The target is the phage tail assembly chaperone protein (E, or 41 or 14) of Aureimonas phyllosphaerae, or possibly one domain of it.

Target sequence: MRIDFTRTLQSINGVPLALEVNEDGTVKTPATLGSVATTAVMAPRVVNGETQAASGPEALRALSLSLRIYEATEPLEITAEDVVYLKERIAEHWTLPIVVGRAWQMLEGA

Starting nanobody, numbered sequentially along the chain: EVQLVESGGGLVQAGGSLRLSCAASGFTFSNANFYWYRQAPGKEREWVAAIKSSGSTKYADSVKGRFTISRDNSKNTVYLQMNSLKPEDTAVYYCNVVYRLSQIIFPGYWGQGTQVTVSS

Predicted complex (target, then binder):
Amino acid sequence: MRIDFTRTLQSINGVPLALEVNEDGTVKTPATLGSVATTAVMAPRVVNGETQAASGPEALRALSLSLRIYEATEPLEITAEDVVYLKERIAEHWTLPIVVGRAWQMLEGA
Amino acid sequence: EVQLVESGGGLVQAGGSLRLSCAASGFTFSNANFYWYRQAPGKEREWVAAIKSSGSTKYADSVKGRFTISRDNSKNTVYLQMNSLKPEDTAVYYCNVVYRLSQIIFPGYWGQGTQVTVSS
């Protein structure tokens, strides 16, 4: 599947979401599919309030995928397995339906 | 729904004063940063002043010492006190809000603007 990780997440009204703004309120760091995804896969997993240790293979997978996403300037070919992985990690890390829902739509080709 | 309504604009002679208001609704006011911008005909919208949720303020150099931004959390209202007005201050003034929810920032909400005209 080819996924454009540079797409910005938008509110219901089409207002672009941000991770960081400048002192004048202008967007410094937009909330893109790539930034939302890489933040999620690089975050520690938490189960029942307990931080889970990442296995070596999982850490390597998360890092490798994050680097590919971070460096992509064009739609990136990713496997169906990686799409499922990204969707799972995004839903685990982000609590807001607008963030998870928008990211899932984009990962499903919408 | 986020709503911002500016008021208090009008016609004033150079050297005069006006106080603009921005009434806000549809979000937790105390968690938001507010900005005043202005746009003169044929020019780009420019930043004028900012007030953070902490109460911290900042001003563009062109208005420092003349304009004061303030907020009243009990009235969900932000103010811009404009003193020593000059013809160059003539513009439509816009209120803008940026708020944070769960590490996501919602920028880009604007009021419809209020006209300020300063005659020489």

All structures and binding changes described here are computational predictions, not experimental observations.

The first candidate makes three adjacent substitutions in the binder's CDR3, Leu101Glu, Ser102Asp and Gln103Lys, and is predicted to improve binding. Glu101 rests against target Leu96 as the leucine did, and Lys103, like the glutamine, only grazes the target. Asp102 keeps the serine's contact with Leu96 and adds hydrogen bonds to the backbone and side chain of target Thr95, while binder Phe106 now also reaches Leu96. A carboxylate is a good acceptor for these donors and may explain the gain, although the three changes are not separated. This candidate becomes the template.

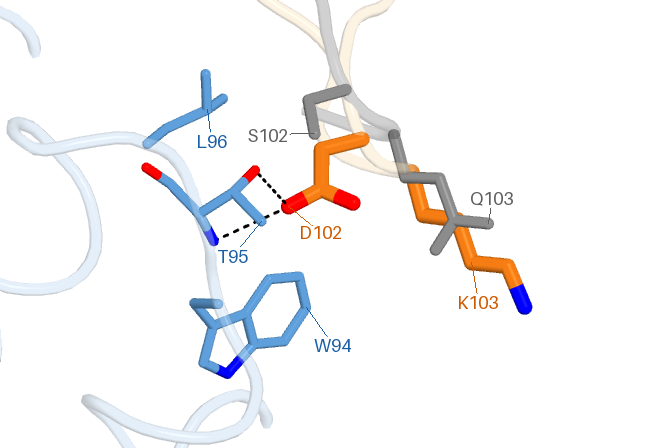
Ser102Asp and Gln103Lys near target Trp94, Thr95 and Leu96, with old side chains in gray, new ones in orange and target residues in blue. Throughout, dashed lines are the polar contacts of just the one model drawn; a bond that most other predictions lack is treated as absent in the text.

Pairing Tyr35Leu in CDR1 with the reversion Glu101Leu is predicted to be strongly deleterious. In the template, binder Tyr35 lies against target Asp24 and Gly25, and Glu101 against target Leu96; the candidate has no reliable bound arrangement to compare with this. Because the starting design accommodates Leu101, suspicion falls on the loss of the tyrosine, whose flat ring may cover the exposed backbone around a glycine better than a branched side chain can.

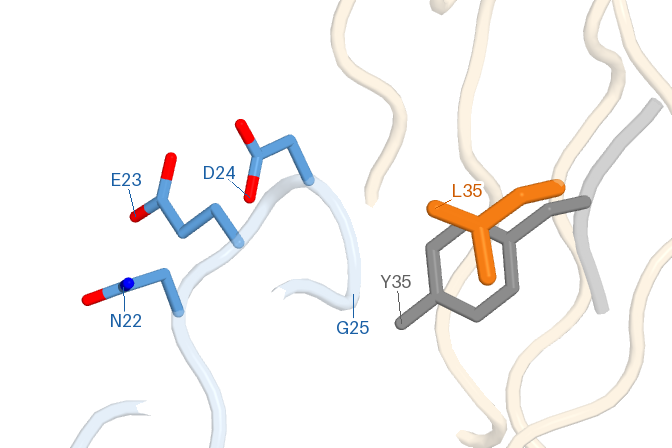
Tyr35Leu beside target Asn22, Glu23, Asp24 and Gly25.

Tyr35Lys, made alone, scores far below the template. A positive charge might seem a natural partner for target Glu23 and Asp24, yet the nanobody can no longer be placed on the target with confidence. The likely lesson is that a flexible, charged chain cannot stand in for the ring's broad contact with Asp24 and Gly25.

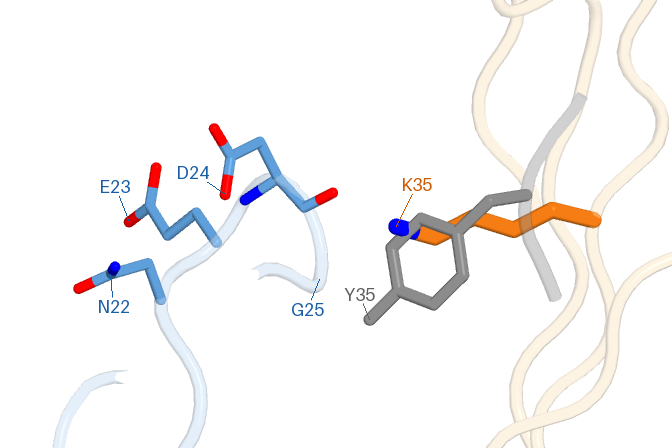
Tyr35Lys with the target segment from Asn22 to Gly25.

The next candidate combines Lys58Ala in CDR2 with Asp102Ser and Pro107Asp in CDR3, and is predicted to bind much more weakly. In the template, Lys58 forms a salt bridge with target Glu23, Asp102 hydrogen-bonds to target Thr95, and Pro107 sits against target Pro16, Leu17, Ala18 and Val27. The substitutions remove the groups behind those polar interactions and put a charge next to a largely nonpolar patch. Any of these could be costly, and no dependable complex emerges to help tell them apart.

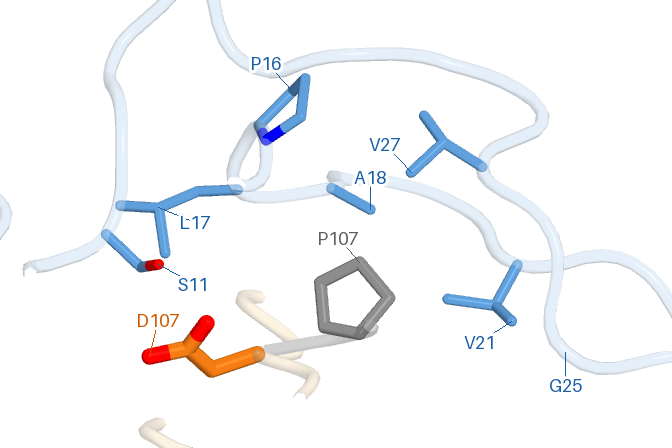
Pro107Asp among target residues including Pro16, Leu17, Ala18 and Val27.

Ile105Thr, in CDR3, is predicted to impair binding. The isoleucine pairs its backbone with that of target Ala18 and lies along the target strand from Ala18 to Val21, whereas the threonine variant's binding mode is uncertain. Threonine keeps the branched shape and could in principle make the same backbone bond, so its smaller, more polar side chain is the probable cause.

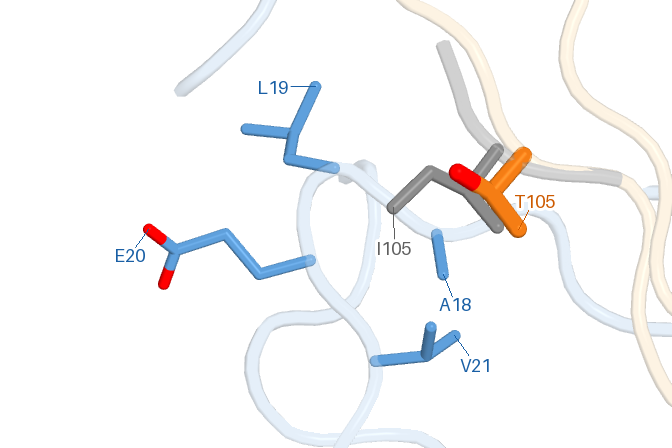
Ile105Thr next to target Ala18, Leu19, Glu20 and Val21.

At the same position, Ile105Phe is predicted to bind much more tightly. Phe105 retains the backbone hydrogen bond to target Ala18 and touches the same residues, Ala18, Leu19, Glu20 and Val21. Since the partners are unchanged, they do not by themselves explain the gain; a reasonable inference is that the larger aromatic face covers the strand more fully. Phe105 is carried forward in the template.

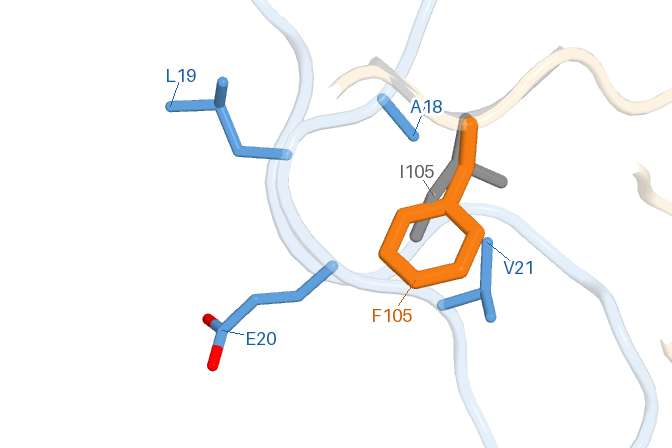
Ile105Phe along the target strand from Ala18 to Val21.

Lys103Tyr, also in CDR3, is predicted to be neutral. The lysine only brushes target Ala18 and Leu19, and the tyrosine does no more than that with Leu19. A side chain so little engaged apparently has few demands on its charge or shape. The template keeps Lys103.

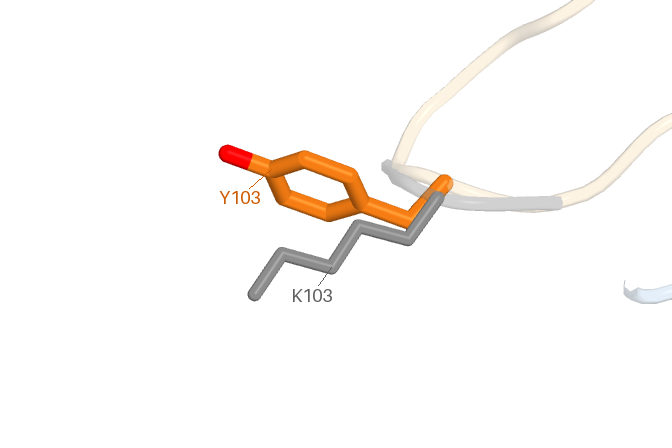
Lys103Tyr, with no target residue near enough to be drawn.

Together, Tyr35Asn in CDR1 and Gly108Ser and Tyr109Thr at the end of CDR3 are predicted to be highly damaging. The template's Gly108 hydrogen-bonds through its backbone to target Asn13, which binder Tyr109 touches lightly. No trustworthy structure shows what becomes of these contacts. Removing the ring that covers target Asp24 and Gly25 could suffice, though serine may also restrict a backbone conformation that glycine allows.

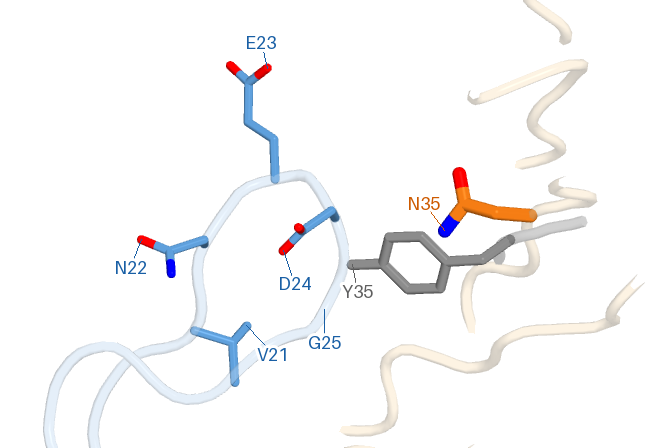
Tyr35Asn beside target Val21 through Gly25.

A candidate carrying Tyr35Arg, Asp102Asn and Phe106Tyr scores far below the template. Its placement on the target is unresolved, so only the old contacts offer guidance. Arginine replaces the ring over target Asp24 and Gly25, asparagine removes the charge facing target Thr95, and tyrosine adds a hydroxyl where binder Phe106 meets target Leu17, Leu96 and Ile98. Burying a hydroxyl among aliphatic side chains is usually unfavorable, but its share of this loss is unknown.

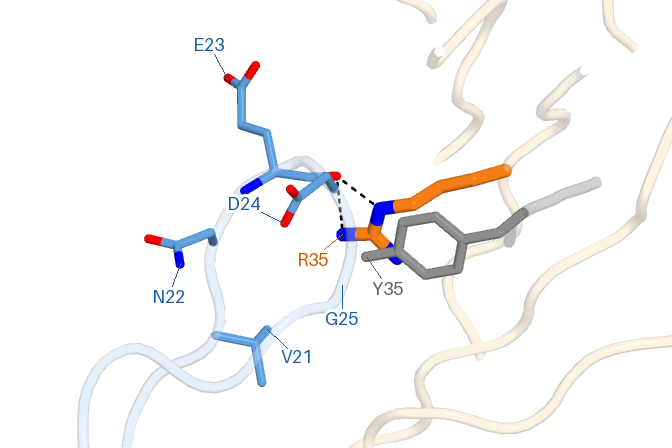
Tyr35Arg with target Val21, Asn22, Glu23, Asp24 and Gly25.

The CDR3 substitutions Asn96Lys, Val98Arg and Ile104Met are predicted to impair binding severely. Binder Asn96 scarcely reaches target Asp24, whereas Lys96 hydrogen-bonds to the backbone of target Gly25. Arg98 bonds to that backbone too, keeping the valine's contact with Gly25 and adding target Val21. Met104 stays on target Trp94 but exchanges Leu17 for Leu19, Ala31 and Val99. These added contacts do not explain the result. The cost of crowding two positive charges together, or of leaving Leu17, may outweigh them.

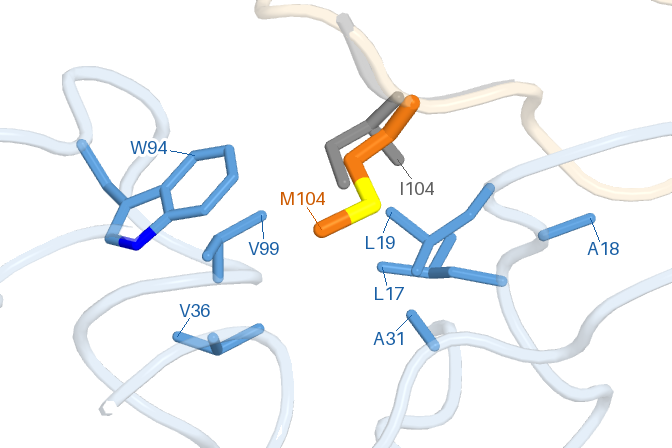
Ile104Met among target residues including Leu17, Leu19, Ala31, Trp94 and Val99.

On its own, Tyr109Ser at the end of CDR3 is predicted to be deleterious. The tyrosine makes only glancing contact with target Asn13, and the serine has no persistent contact at all. So small a change at the interface hardly accounts for the loss, which suggests that the ring may also support the conformation of CDR3.

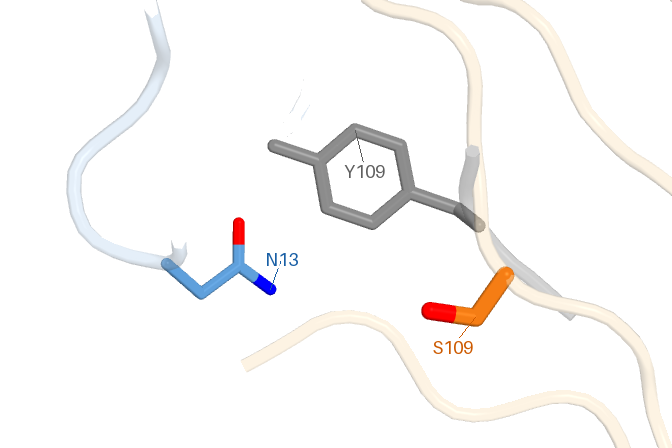
Tyr109Ser near target Asn13.

With Pro107Lys, the nanobody is predicted to bind far more weakly. In the current template this CDR3 proline leans on target Val27, and the lysine variant yields no well-defined complex. A long, charged side chain may be hard to fit against this mostly nonpolar surface, a reading consistent with the earlier candidate containing Pro107Asp.

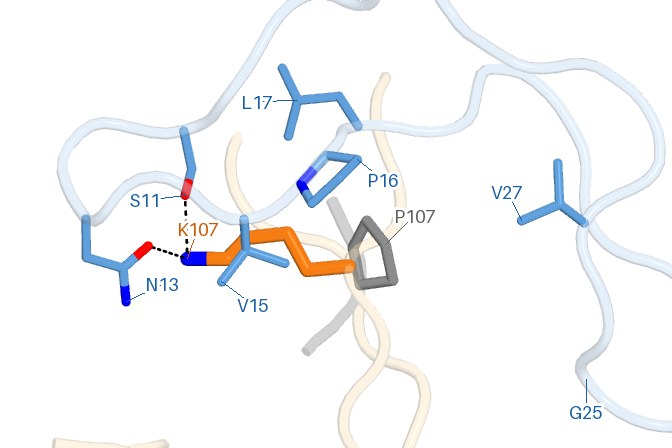
Pro107Lys with nearby target residues including Asn13, Val15, Leu17 and Val27.

Tyr35Ser in CDR1 is predicted to be very damaging. Here a modelled complex shows the consequence: the serine hardly reaches target Asp24 and loses the tyrosine's contact with Gly25. Elsewhere, binder Ile104 picks up target Val99 and binder Pro107 picks up target Ala18, without making up the difference. This supports the view that position 35 needs a broad side chain lying against the target loop, and that a hydroxyl alone is not enough.

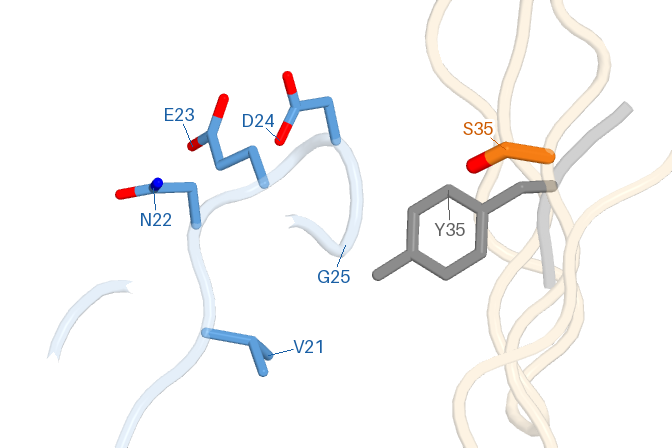
Tyr35Ser next to the target segment from Val21 to Gly25.

Combining Tyr35Met with Phe105Gly gives a candidate that scores far below the template. Both aromatic rings are gone, one from target Asp24 and Gly25 and the other from the Ala18 to Val21 strand, and no convincing bound structure remains. Methionine is hydrophobic but lacks a flat face, while glycine offers no side chain and may loosen the backbone pairing with Ala18. Either change could be responsible.

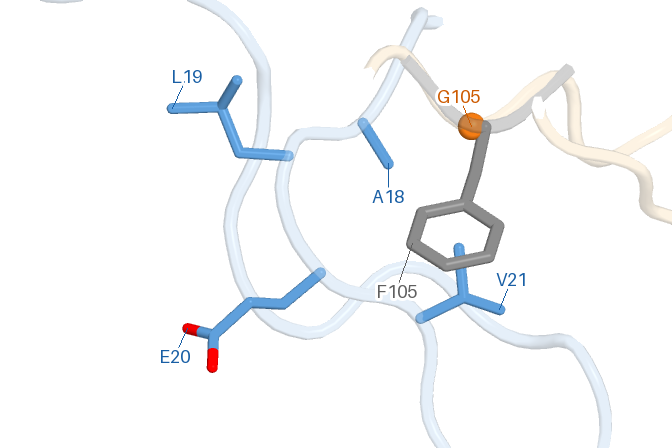
Phe105Gly beside target Ala18, Leu19, Glu20 and Val21.

Phe105Val with Tyr109Asp, both in CDR3, is predicted to be strongly deleterious. Val105 preserves the backbone bond to target Ala18 and still touches Ala18 and Val21, but no longer reaches Leu19 or Glu20. Asp109 trades the tyrosine's faint contact with target Asn13 for an equally faint one with Val15. Reduced coverage of the strand fits the apparent preference for a large residue at 105, although replacing Tyr109 has already carried a predicted cost of its own.

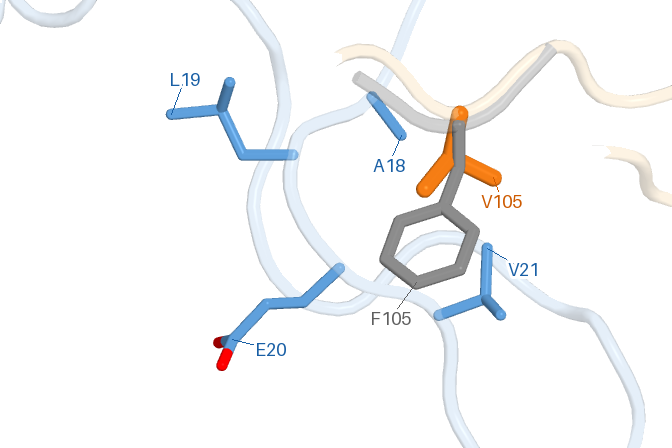
Phe105Val against the target strand from Ala18 to Val21.

Three consecutive CDR3 substitutions, Phe105Met, Phe106Asn and Pro107Phe, are predicted to impair binding greatly. The variant cannot be positioned reliably, so its contacts are unknown. Judging from the template, it takes the ring off the target strand, puts a polar amide against target Leu17, Leu96 and Ile98, and adds bulk where the compact proline meets target Val27. Each is a plausible liability.

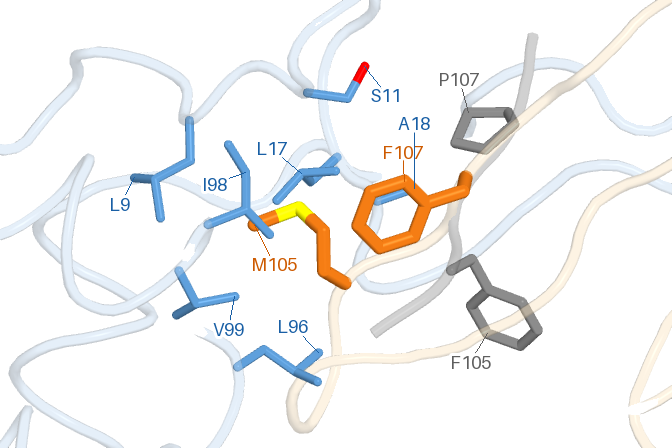
Phe105Met and Pro107Phe laid onto the template's pose, with target residues including Leu17, Ala18, Leu96 and Ile98.

Asp102Glu with Pro107Gly, both in CDR3, is predicted to be advantageous. Glu102 keeps the aspartate's hydrogen bonds to target Thr95 and its contact with Leu96, adds a bond to the Leu96 backbone, and also rests against Trp94 and Thr95. Gly107 gives up the proline's contact with target Val27 and makes a backbone hydrogen bond to target Asn13. The extra methylene may seat the carboxylate better against the loop, while glycine may let CDR3 adjust without adding bulk or charge. Neither substitution is tested alone, and both enter the template.

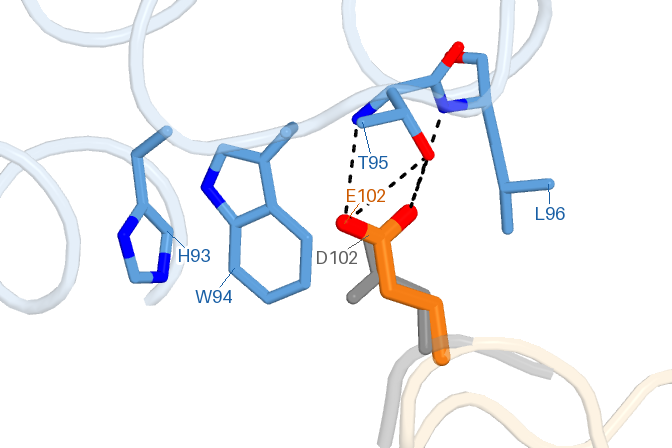
Asp102Glu beside target His93, Trp94, Thr95 and Leu96.

Asn31Ser in CDR1 is predicted to be tolerated, scoring about level with the template. Neither side chain holds a lasting contact with the target, so this exchange of small polar residues presumably leaves the interface undisturbed. Asn31 is retained.

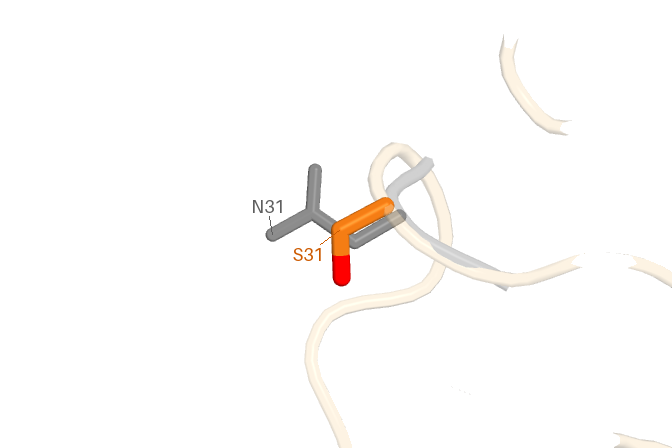
Asn31Ser, with no target residue close enough to appear.

The best design overall is the template reached with Asp102Glu and Pro107Gly. It differs from the starting nanobody by Leu101Glu, Ser102Glu, Gln103Lys, Ile105Phe and Pro107Gly, scores far above it, and has a confidently predicted interface.

Final sequence: EVQLVESGGGLVQAGGSLRLSCAASGFTFSNANFYWYRQAPGKEREWVAAIKSSGSTKYADSVKGRFTISRDNSKNTVYLQMNSLKPEDTAVYYCNVVYREEKIFFGGYWGQGTQVTVSS

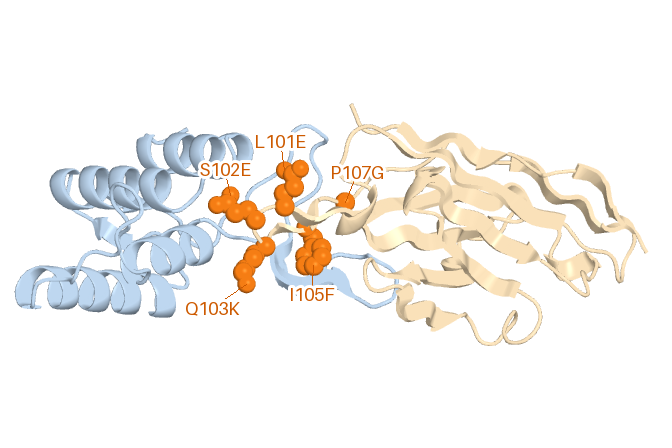
The whole final complex, with the target in pale blue, the binder in pale orange and the side chains that differ from the start as orange spheres.

For this target, the predictions favor aromatic rings at binder positions 35 and 105. Tyr35 covers target Asp24 and Gly25, and every candidate that replaces it scores far lower, including lysine and serine tested alone; other aromatics are untried. Phe105 lies along target Ala18 to Val21 while pairing with the Ala18 backbone, and it is the only single substitution predicted to give a large gain. Smaller or polar residues there are disfavored.

The favored CDR3 also presents a carboxylate at 102 to target Thr95 and Leu96, with glutamate in the best design, and a compact, uncharged glycine or proline at 107. Both gains involving 102 come from combined substitutions. Binder Ile104 and Phe106 supply hydrophobic contact with the patch formed by target Leu17, Trp94, Leu96 and Ile98 and appear worth keeping, though neither is varied alone. Around the target's acidic loop, binder Tyr37 and Trp47 engage Asp24, while Lys52 forms a salt bridge with Glu23 and Lys58 rests against it.

The predictions argue against a charge at 107, against shortening Tyr109, and against assuming that added positive residues near the acidic loop, or added contacts in general, will help. Binder positions 31 and 103 each accept the one substitution tested alone and look like the safest places to vary.